Side-chain swaps in a minibinder against RimM

The target is the PRC barrel domain of ribosome maturation factor RimM from Rhodopseudomonas palustris.

Target sequence: EGEYYHADLIGLAAVTAAGEPLGKVAAIHNFGAGDIIEIAPPSGPTLLLPFTNAVVPTVDLEGGRVVIEMPGEI

Starting binder sequence: SELFRVMKRAEEVAEEYLDSPEERKKLVDFVYNLMLRLKRQGASEETIAEYARQALQIVRTQAEKRRREQQ

Backbone model:
Amino acid sequence: EGEYYHADLIGLAAVTAAGEPLGKVAAIHNFGAGDIIEIAPPSGPTLLLPFTNAVVPTVDLEGGRVVIEMPGEI
Amino acid sequence: SELFRVMKRAEEVAEEYLDSPEERKKLVDFVYNLMLRLKRQGASEETIAEYARQALQIVRTQAEKRRREQQ
């Protein structure tokens, strides 16, 4: 519980805390320093974010979504 | 030329922050492929470079945090 394989995350809807759609989880990357979540929006460039509890506070496998708290892009 | 500078920075970040040749190659290859994908999507050279630099900053920040927390 609270544990999940990266393959289980691929294809989940990514939404903001307000419920606005961001896209779908396309990949999880790790280069040795930590996980990075890649979100493919319906159009436009891919989004890369640190896969941390602060940025991804909620993973809802049954609901088919992840909740993203966008870090301080200003 | 800006994309050339981004690839040089990716190599520098990989060498400074990642310990194994496999991790370093994965990062450099990832940045290259990210830039190709963005170019195919029609992004400008400046936008491509900014996205790649943001990806590299994430890796650097995670590596620095991991080192501090493991000490």
């Amino acid at each position: 519980e609270g544990e999940y394989y990266h393959a289980d995350l691929i294809g989940l809807a990514a939404v903001t805390a307000a419920g606005e759609p961001l896209g779908k989880v396309a990949a999880i990357h790790n280069f040795g320093a930590g996980d990075i979540i890649e979100i493919a929006p319906p159009s436009g460039p891919t989004l890369l974010l640190p896969f941390t509890n602060a940025v991804v506070p909620t993973v809802d496998l049954e609901g088919g979504r992840v909740v993203i708290e966008m870090p301080g892009e200003i | 030329s800006e994309l050339f500078r981004v690839m040089k920075r990716a190599e520098e970040v990989a060498e400074e922050y990642l310990d194994s040749p496999e991790e370093r190659k994965k990062l450099v290859d990832f940045v290259y492929n990210l830039m190709l994908r963005l170019k195919r999507q029609g992004a400008s050279e400046e936008t491509i470079a900014e996205y790649a630099r943001q990806a590299l900053q994430i890796v650097r920040t995670q590596a620095e945090k991991r080192r501090r927390e493991q000490q």

All structures and binding changes described here are a computational model's predictions, not experimental observations.

1. The first mutant carries I58D. In the starting binder, I58 of helix 3 rests against a hydrophobic patch formed by target I36, L48, L49 and P50. The predicted effect is strongly negative, and the starting binder remains the working design. The mutant cannot be placed reliably on the target. Aspartate probably fits poorly because burying its charge strips away water without supplying a partner.

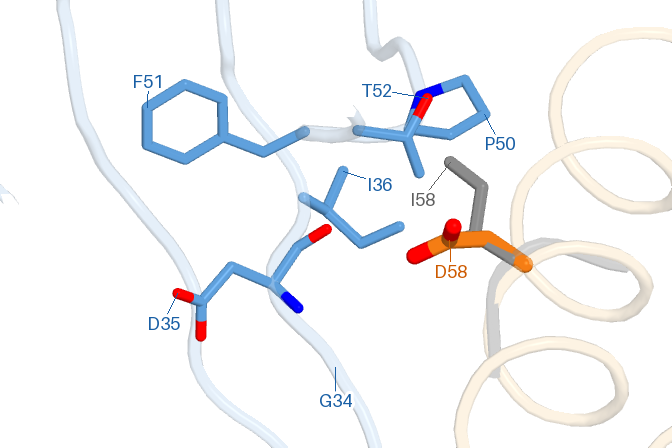
I58D near target G34, D35, I36, P50, F51 and T52, with the old binder overlaid on the new pose, the old side chain gray, the new one orange and target residues blue. These views use one predicted model apiece and draw its polar contacts as dashes; the discussion ignores those that don't recur across predictions.

2. E15D shortens an acidic side chain in helix 1 that has no lasting contact with the target. Predicted binding is essentially unchanged, and the swap is not kept. D15 also stays clear of the target. Binder K26 gains packing against target N30, while binder L18 and E23 leave target F31 and binder F30 leaves target L48, apparently at little net cost.

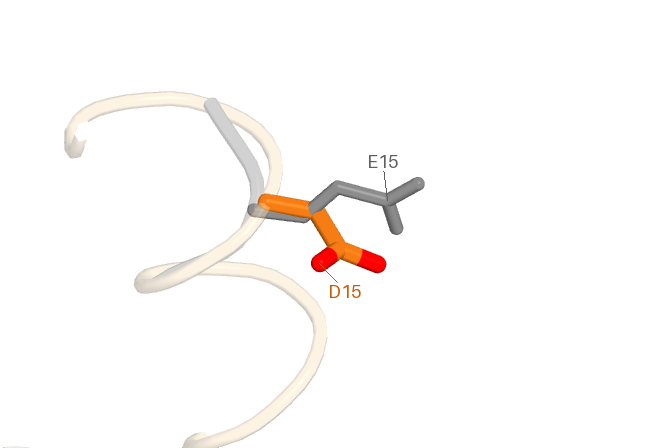
E15D, with no target residue near enough to be drawn.

3. A55W/Q62N alters helix 3, where A55 grazes target L48, and Q62 lies against target A33 and G34 while hydrogen bonding to the backbone of D35. The pair is predicted to weaken binding greatly and is dropped. No dependable pose emerges. Tryptophan may crowd the interface, and the shorter asparagine may fall short of the backbone, but the two effects cannot be separated.

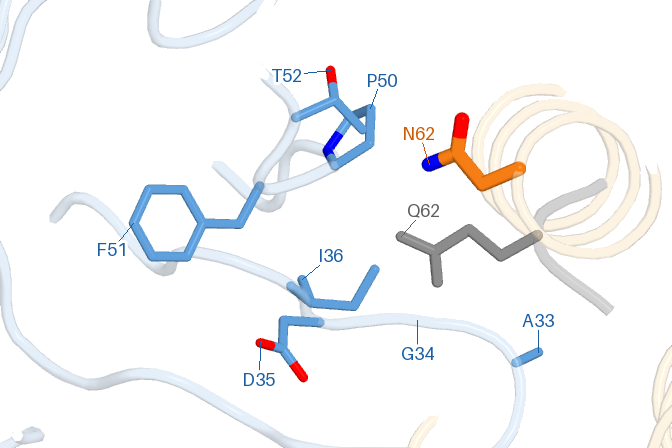
Q62N with target A33, G34, D35, I36, P50, F51 and T52.

4. L34Q/V59W replaces a helix 2 leucine that brushes target T46 and L48, and a helix 3 valine that meets target F31. A large negative effect is predicted, so the working design stands. The binding geometry is uncertain. A polar amide in a nonpolar setting, an oversized ring beside target F31, or both could be responsible.

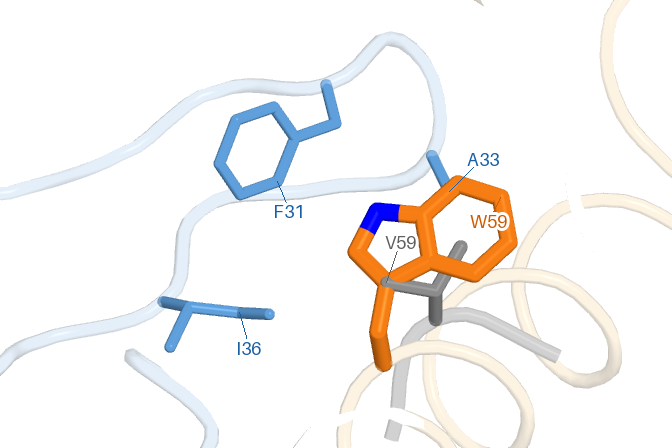
V59W with target F31, A33 and I36.

5. F30T/R66K changes F30 of helix 2, which contacts target H29, F31 and L48, and R66 of helix 3, which lies against target A33 and hydrogen bonds to its backbone. The swaps are predicted to weaken binding and are set aside. With no trustworthy pose, the loss of the broad aromatic face is a plausible cause, though this mutant alone cannot assign blame.

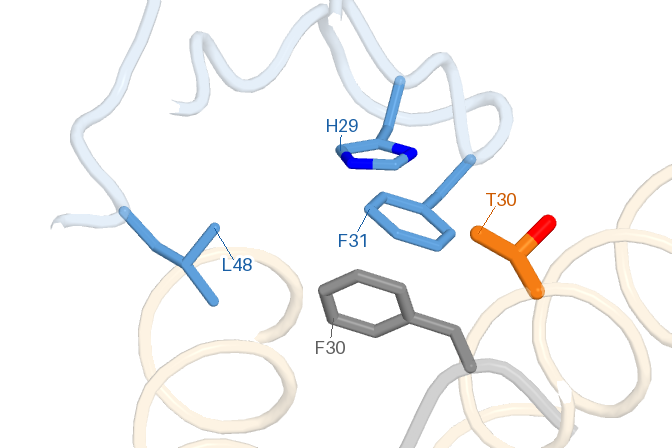
F30T with target H29, F31 and L48.

6. R66H exchanges only the arginine that touches target A33 and bonds to its backbone. The predicted effect is slightly negative, and arginine stays. H66 hardly reaches A33, suggesting that histidine is too short to keep the bond. Binder Y51 gains hydrogen bonds to the target backbone at P45 and T46, but binder K26 loses its bond to target N30, and binder L18 and E23 part from target F31.

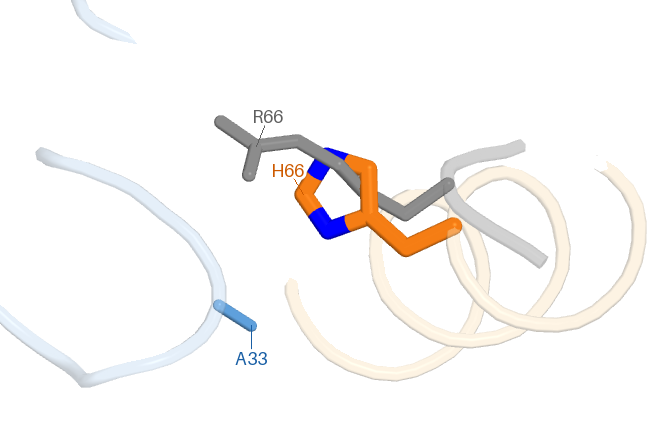
R66H beside target A33, with the old binder overlaid on the new pose.

7. I58V/R66Y alters the isoleucine covering target I36, L48, L49 and P50, along with the arginine bonded to target A33. This combination is predicted to weaken binding a little and is not adopted. V58 retains only I36 and P50, and Y66 touches A33 without a hydrogen bond. Binder Q62 shifts its packing from target G34 to I36 and P50, perhaps partly compensating for the smaller valine.

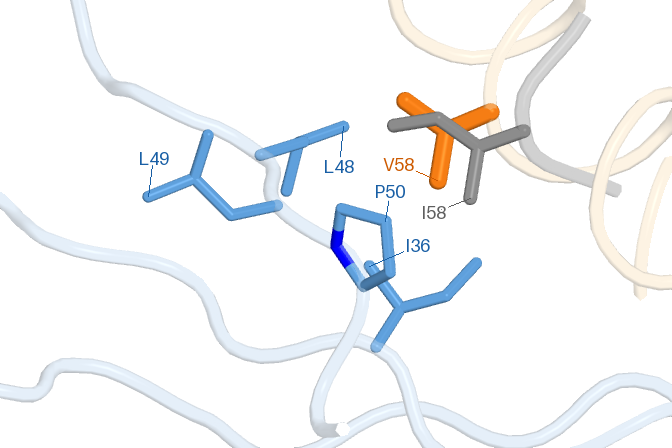
I58V with target I36, L48, L49 and P50.

8. F30T/E50R again replaces the ring that meets target H29, F31 and L48, now alongside a charge reversal at a helix 3 position with no persistent target contact. The effect on predicted binding is negative, and neither swap is kept. The pose is again unreliable. Similar results with two different companion swaps make F30T the likely cause.

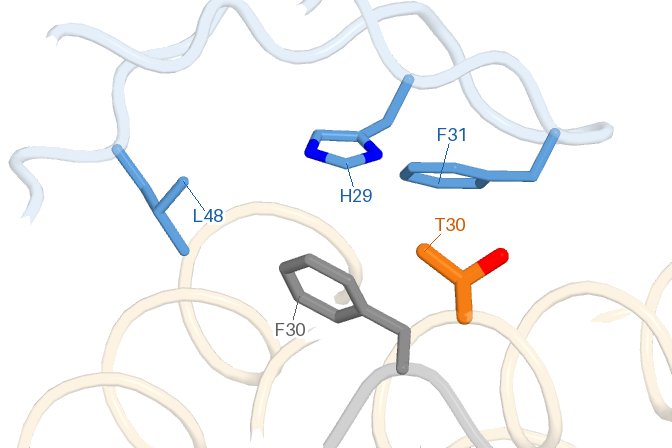
F30T in this mutant, with target H29, F31 and L48.

9. Y51F/I58M removes the hydroxyl from a helix 3 tyrosine lying on target P45 and T46, and replaces the isoleucine on the target's hydrophobic patch. Binding is predicted to weaken, leaving the working design as it is. The new contacts cannot be assigned with confidence. Flexible methionine may fit the patch less snugly than branched isoleucine, although the tyrosine swap could also contribute.

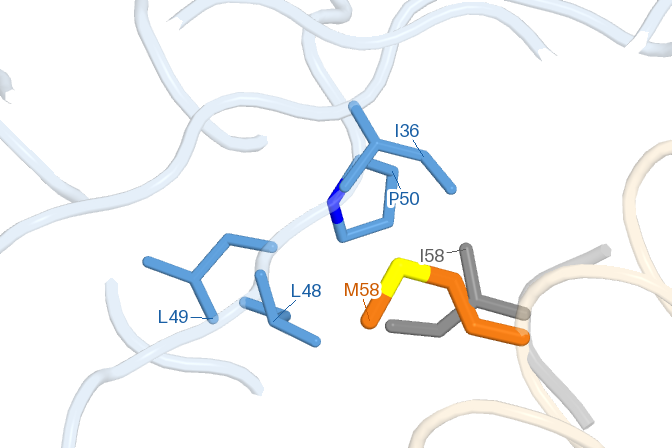
I58M with target I36, L48, L49 and P50.

10. Q54R/R66K changes a helix 3 glutamine with no regular target partner and the arginine bonded to target A33. The predicted effect is positive, and this mutant becomes the working design. K66 hydrogen bonds to the backbone of target G32 instead, while R54 makes no stable contact. The relocated bond may help, as may extra positive charge near an acidic target, but neither swap is tested alone. The result also points further to F30T as the liability in mutant 5.

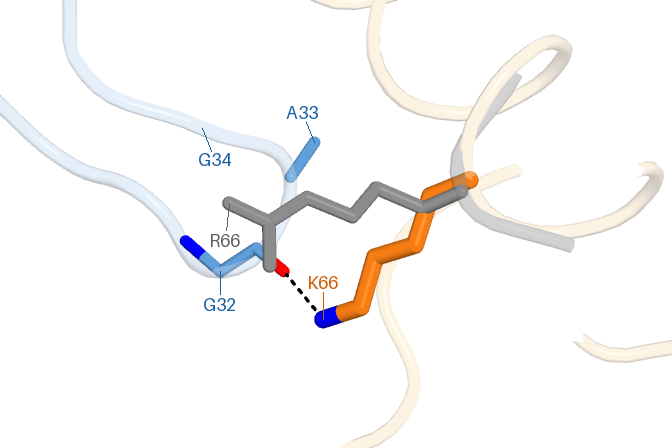
R66K with target G32, A33 and G34.

11. Q57R replaces another helix 3 glutamine that lacks a consistent target contact. It is predicted to strengthen binding and joins the working design. R57 lies against I74, the last residue of the target chain, and hydrogen bonds to its backbone. Arginine's length probably brings a hydrogen bond donor within reach of a site that glutamine leaves unused.

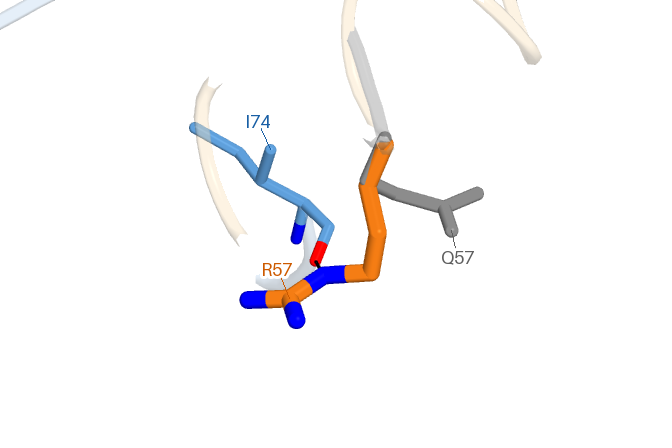
Q57R with target I74.

12. L38W/A63F enlarges L38 of helix 2, which rests on target P45, and A63 of helix 3, which skims target A33. The predicted effect is negative, and both swaps are discarded. W38 keeps the P45 contact, F63 spreads over target F31, G32 and A33, and binder R54 gains a salt bridge to target E73. However, binder L18 and E23 lose their hold on the target's F31 loop. The added bulk may displace existing packing, so new contacts need not bring a net gain.

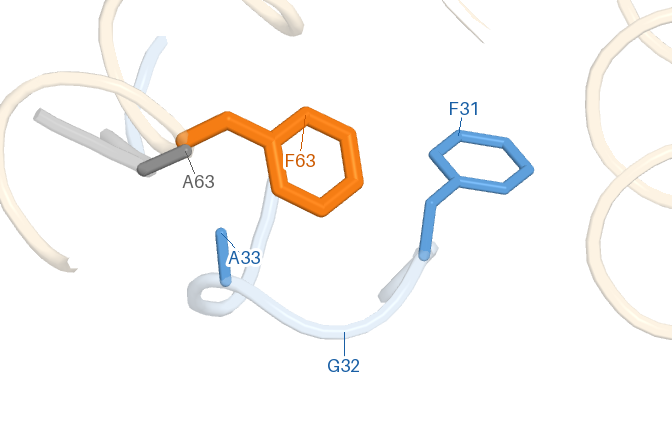
A63F with target F31, G32 and A33.

13. F30L substitutes an aliphatic side chain for the ring contacting target H29, F31 and L48. This single swap is predicted to weaken binding sharply, so phenylalanine stays. L30 still touches H29 and F31 but misses L48. Binder L18 also loses target F31, and binder K26 loses its bond to target N30. Taken with the threonine mutants, this suggests that the position needs the ring's size and flat shape as well as hydrophobicity.

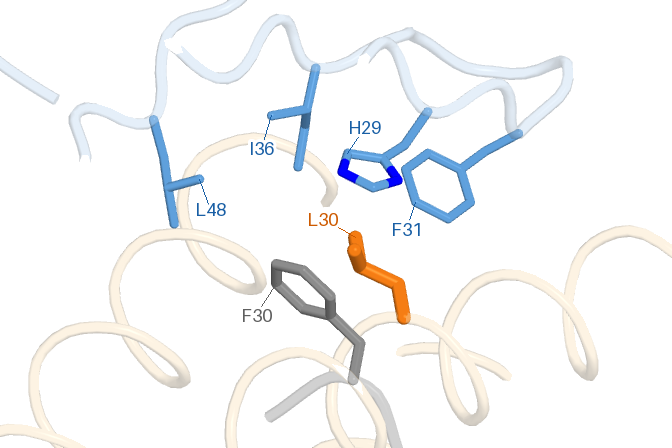
F30L with target H29, F31, I36 and L48.

14. R57V/Q62I puts branched nonpolar residues in place of two that hydrogen bond to the target backbone, R57 at I74 and Q62 at D35. A negative effect is predicted, and the working design is retained. V57 has no lasting target contact, while I62 lies against target G34, P50 and T52. Binder K66 also loses its bond to target G32. Neither new side chain can hydrogen bond, and the added packing seems unable to make up the difference.

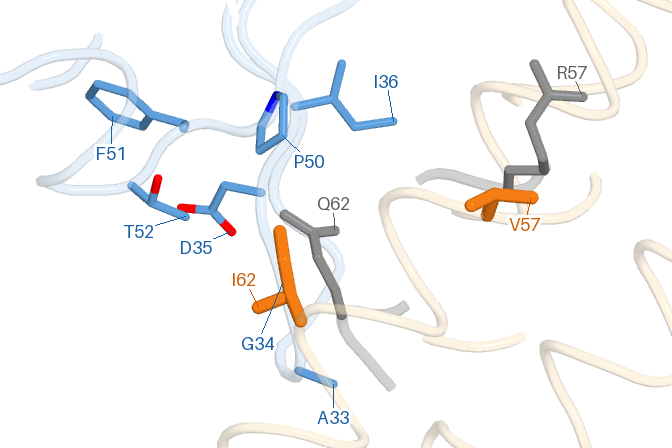
Q62I and R57V with target A33, G34, D35, I36, P50, F51 and T52.

15. E23N/Y51T changes E23 of helix 2, which touches target F31 and G32, and Y51 of helix 3, which now rests on target P45. The pair is predicted to strengthen binding greatly and is carried forward. N23 keeps the F31 contact, and T51 only brushes target P45, T46 and L48. Binder T47 now meets target P45, and binder R54 hydrogen bonds to the backbone of target L48. Removing a negative charge may ease repulsion from the acidic target, and the smaller threonine may let helix 3 settle closer. Each swap's share is unknown.

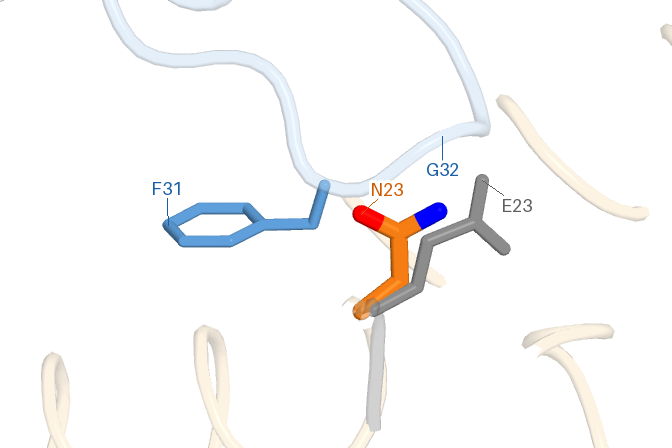
E23N with target F31 and G32.

16. K66R restores arginine where lysine hydrogen bonds to the backbone of target G32. The predicted effect is about neutral, so lysine remains. R66 makes the same bond, suggesting that either long basic side chain serves here, and hinting that Q54R matters in mutant 10.

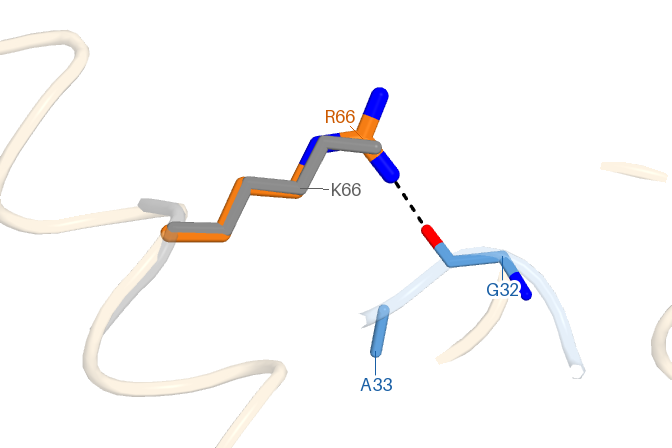
K66R with target G32 and A33.

The best design overall is mutant 15, which carries E23N/Y51T/Q54R/Q57R/R66K and is predicted to bind far more strongly than the starting binder.

Final binder sequence: SELFRVMKRAEEVAEEYLDSPENRKKLVDFVYNLMLRLKRQGASEETIAETARRALRIVRTQAEKKRREQQ

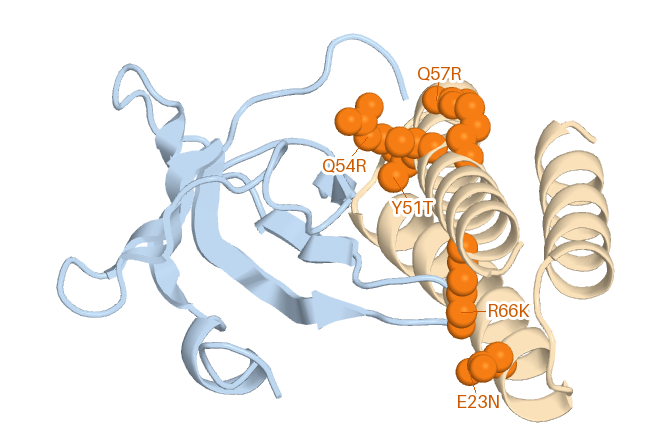
The final complex, with the target pale blue, the binder pale orange and side chains that differ from the start as orange spheres.

The predictions favor a closely fitted hydrophobic center, with binder F30 spanning target H29, F31 and L48, and binder I58 covering target I36, L48, L49 and P50. Binder L18, N23, K26, L27 and V59 gather around target F31, and binder R37, never varied, forms a salt bridge with target E38. Around this center, the predictions favor long polar side chains that reach the target backbone: glutamine at binder position 62, lysine or arginine at 66, and arginine at 57 and probably 54. Asparagine at 23 and threonine at 51 are favored as a pair. The changes to avoid, on these predictions, are a smaller side chain at 30, a negative charge at 58 and the loss of those backbone hydrogen bonds. Large aromatic residues at 38, 55, 59 and 63 also look unfavorable, although each appears only in a double mutant.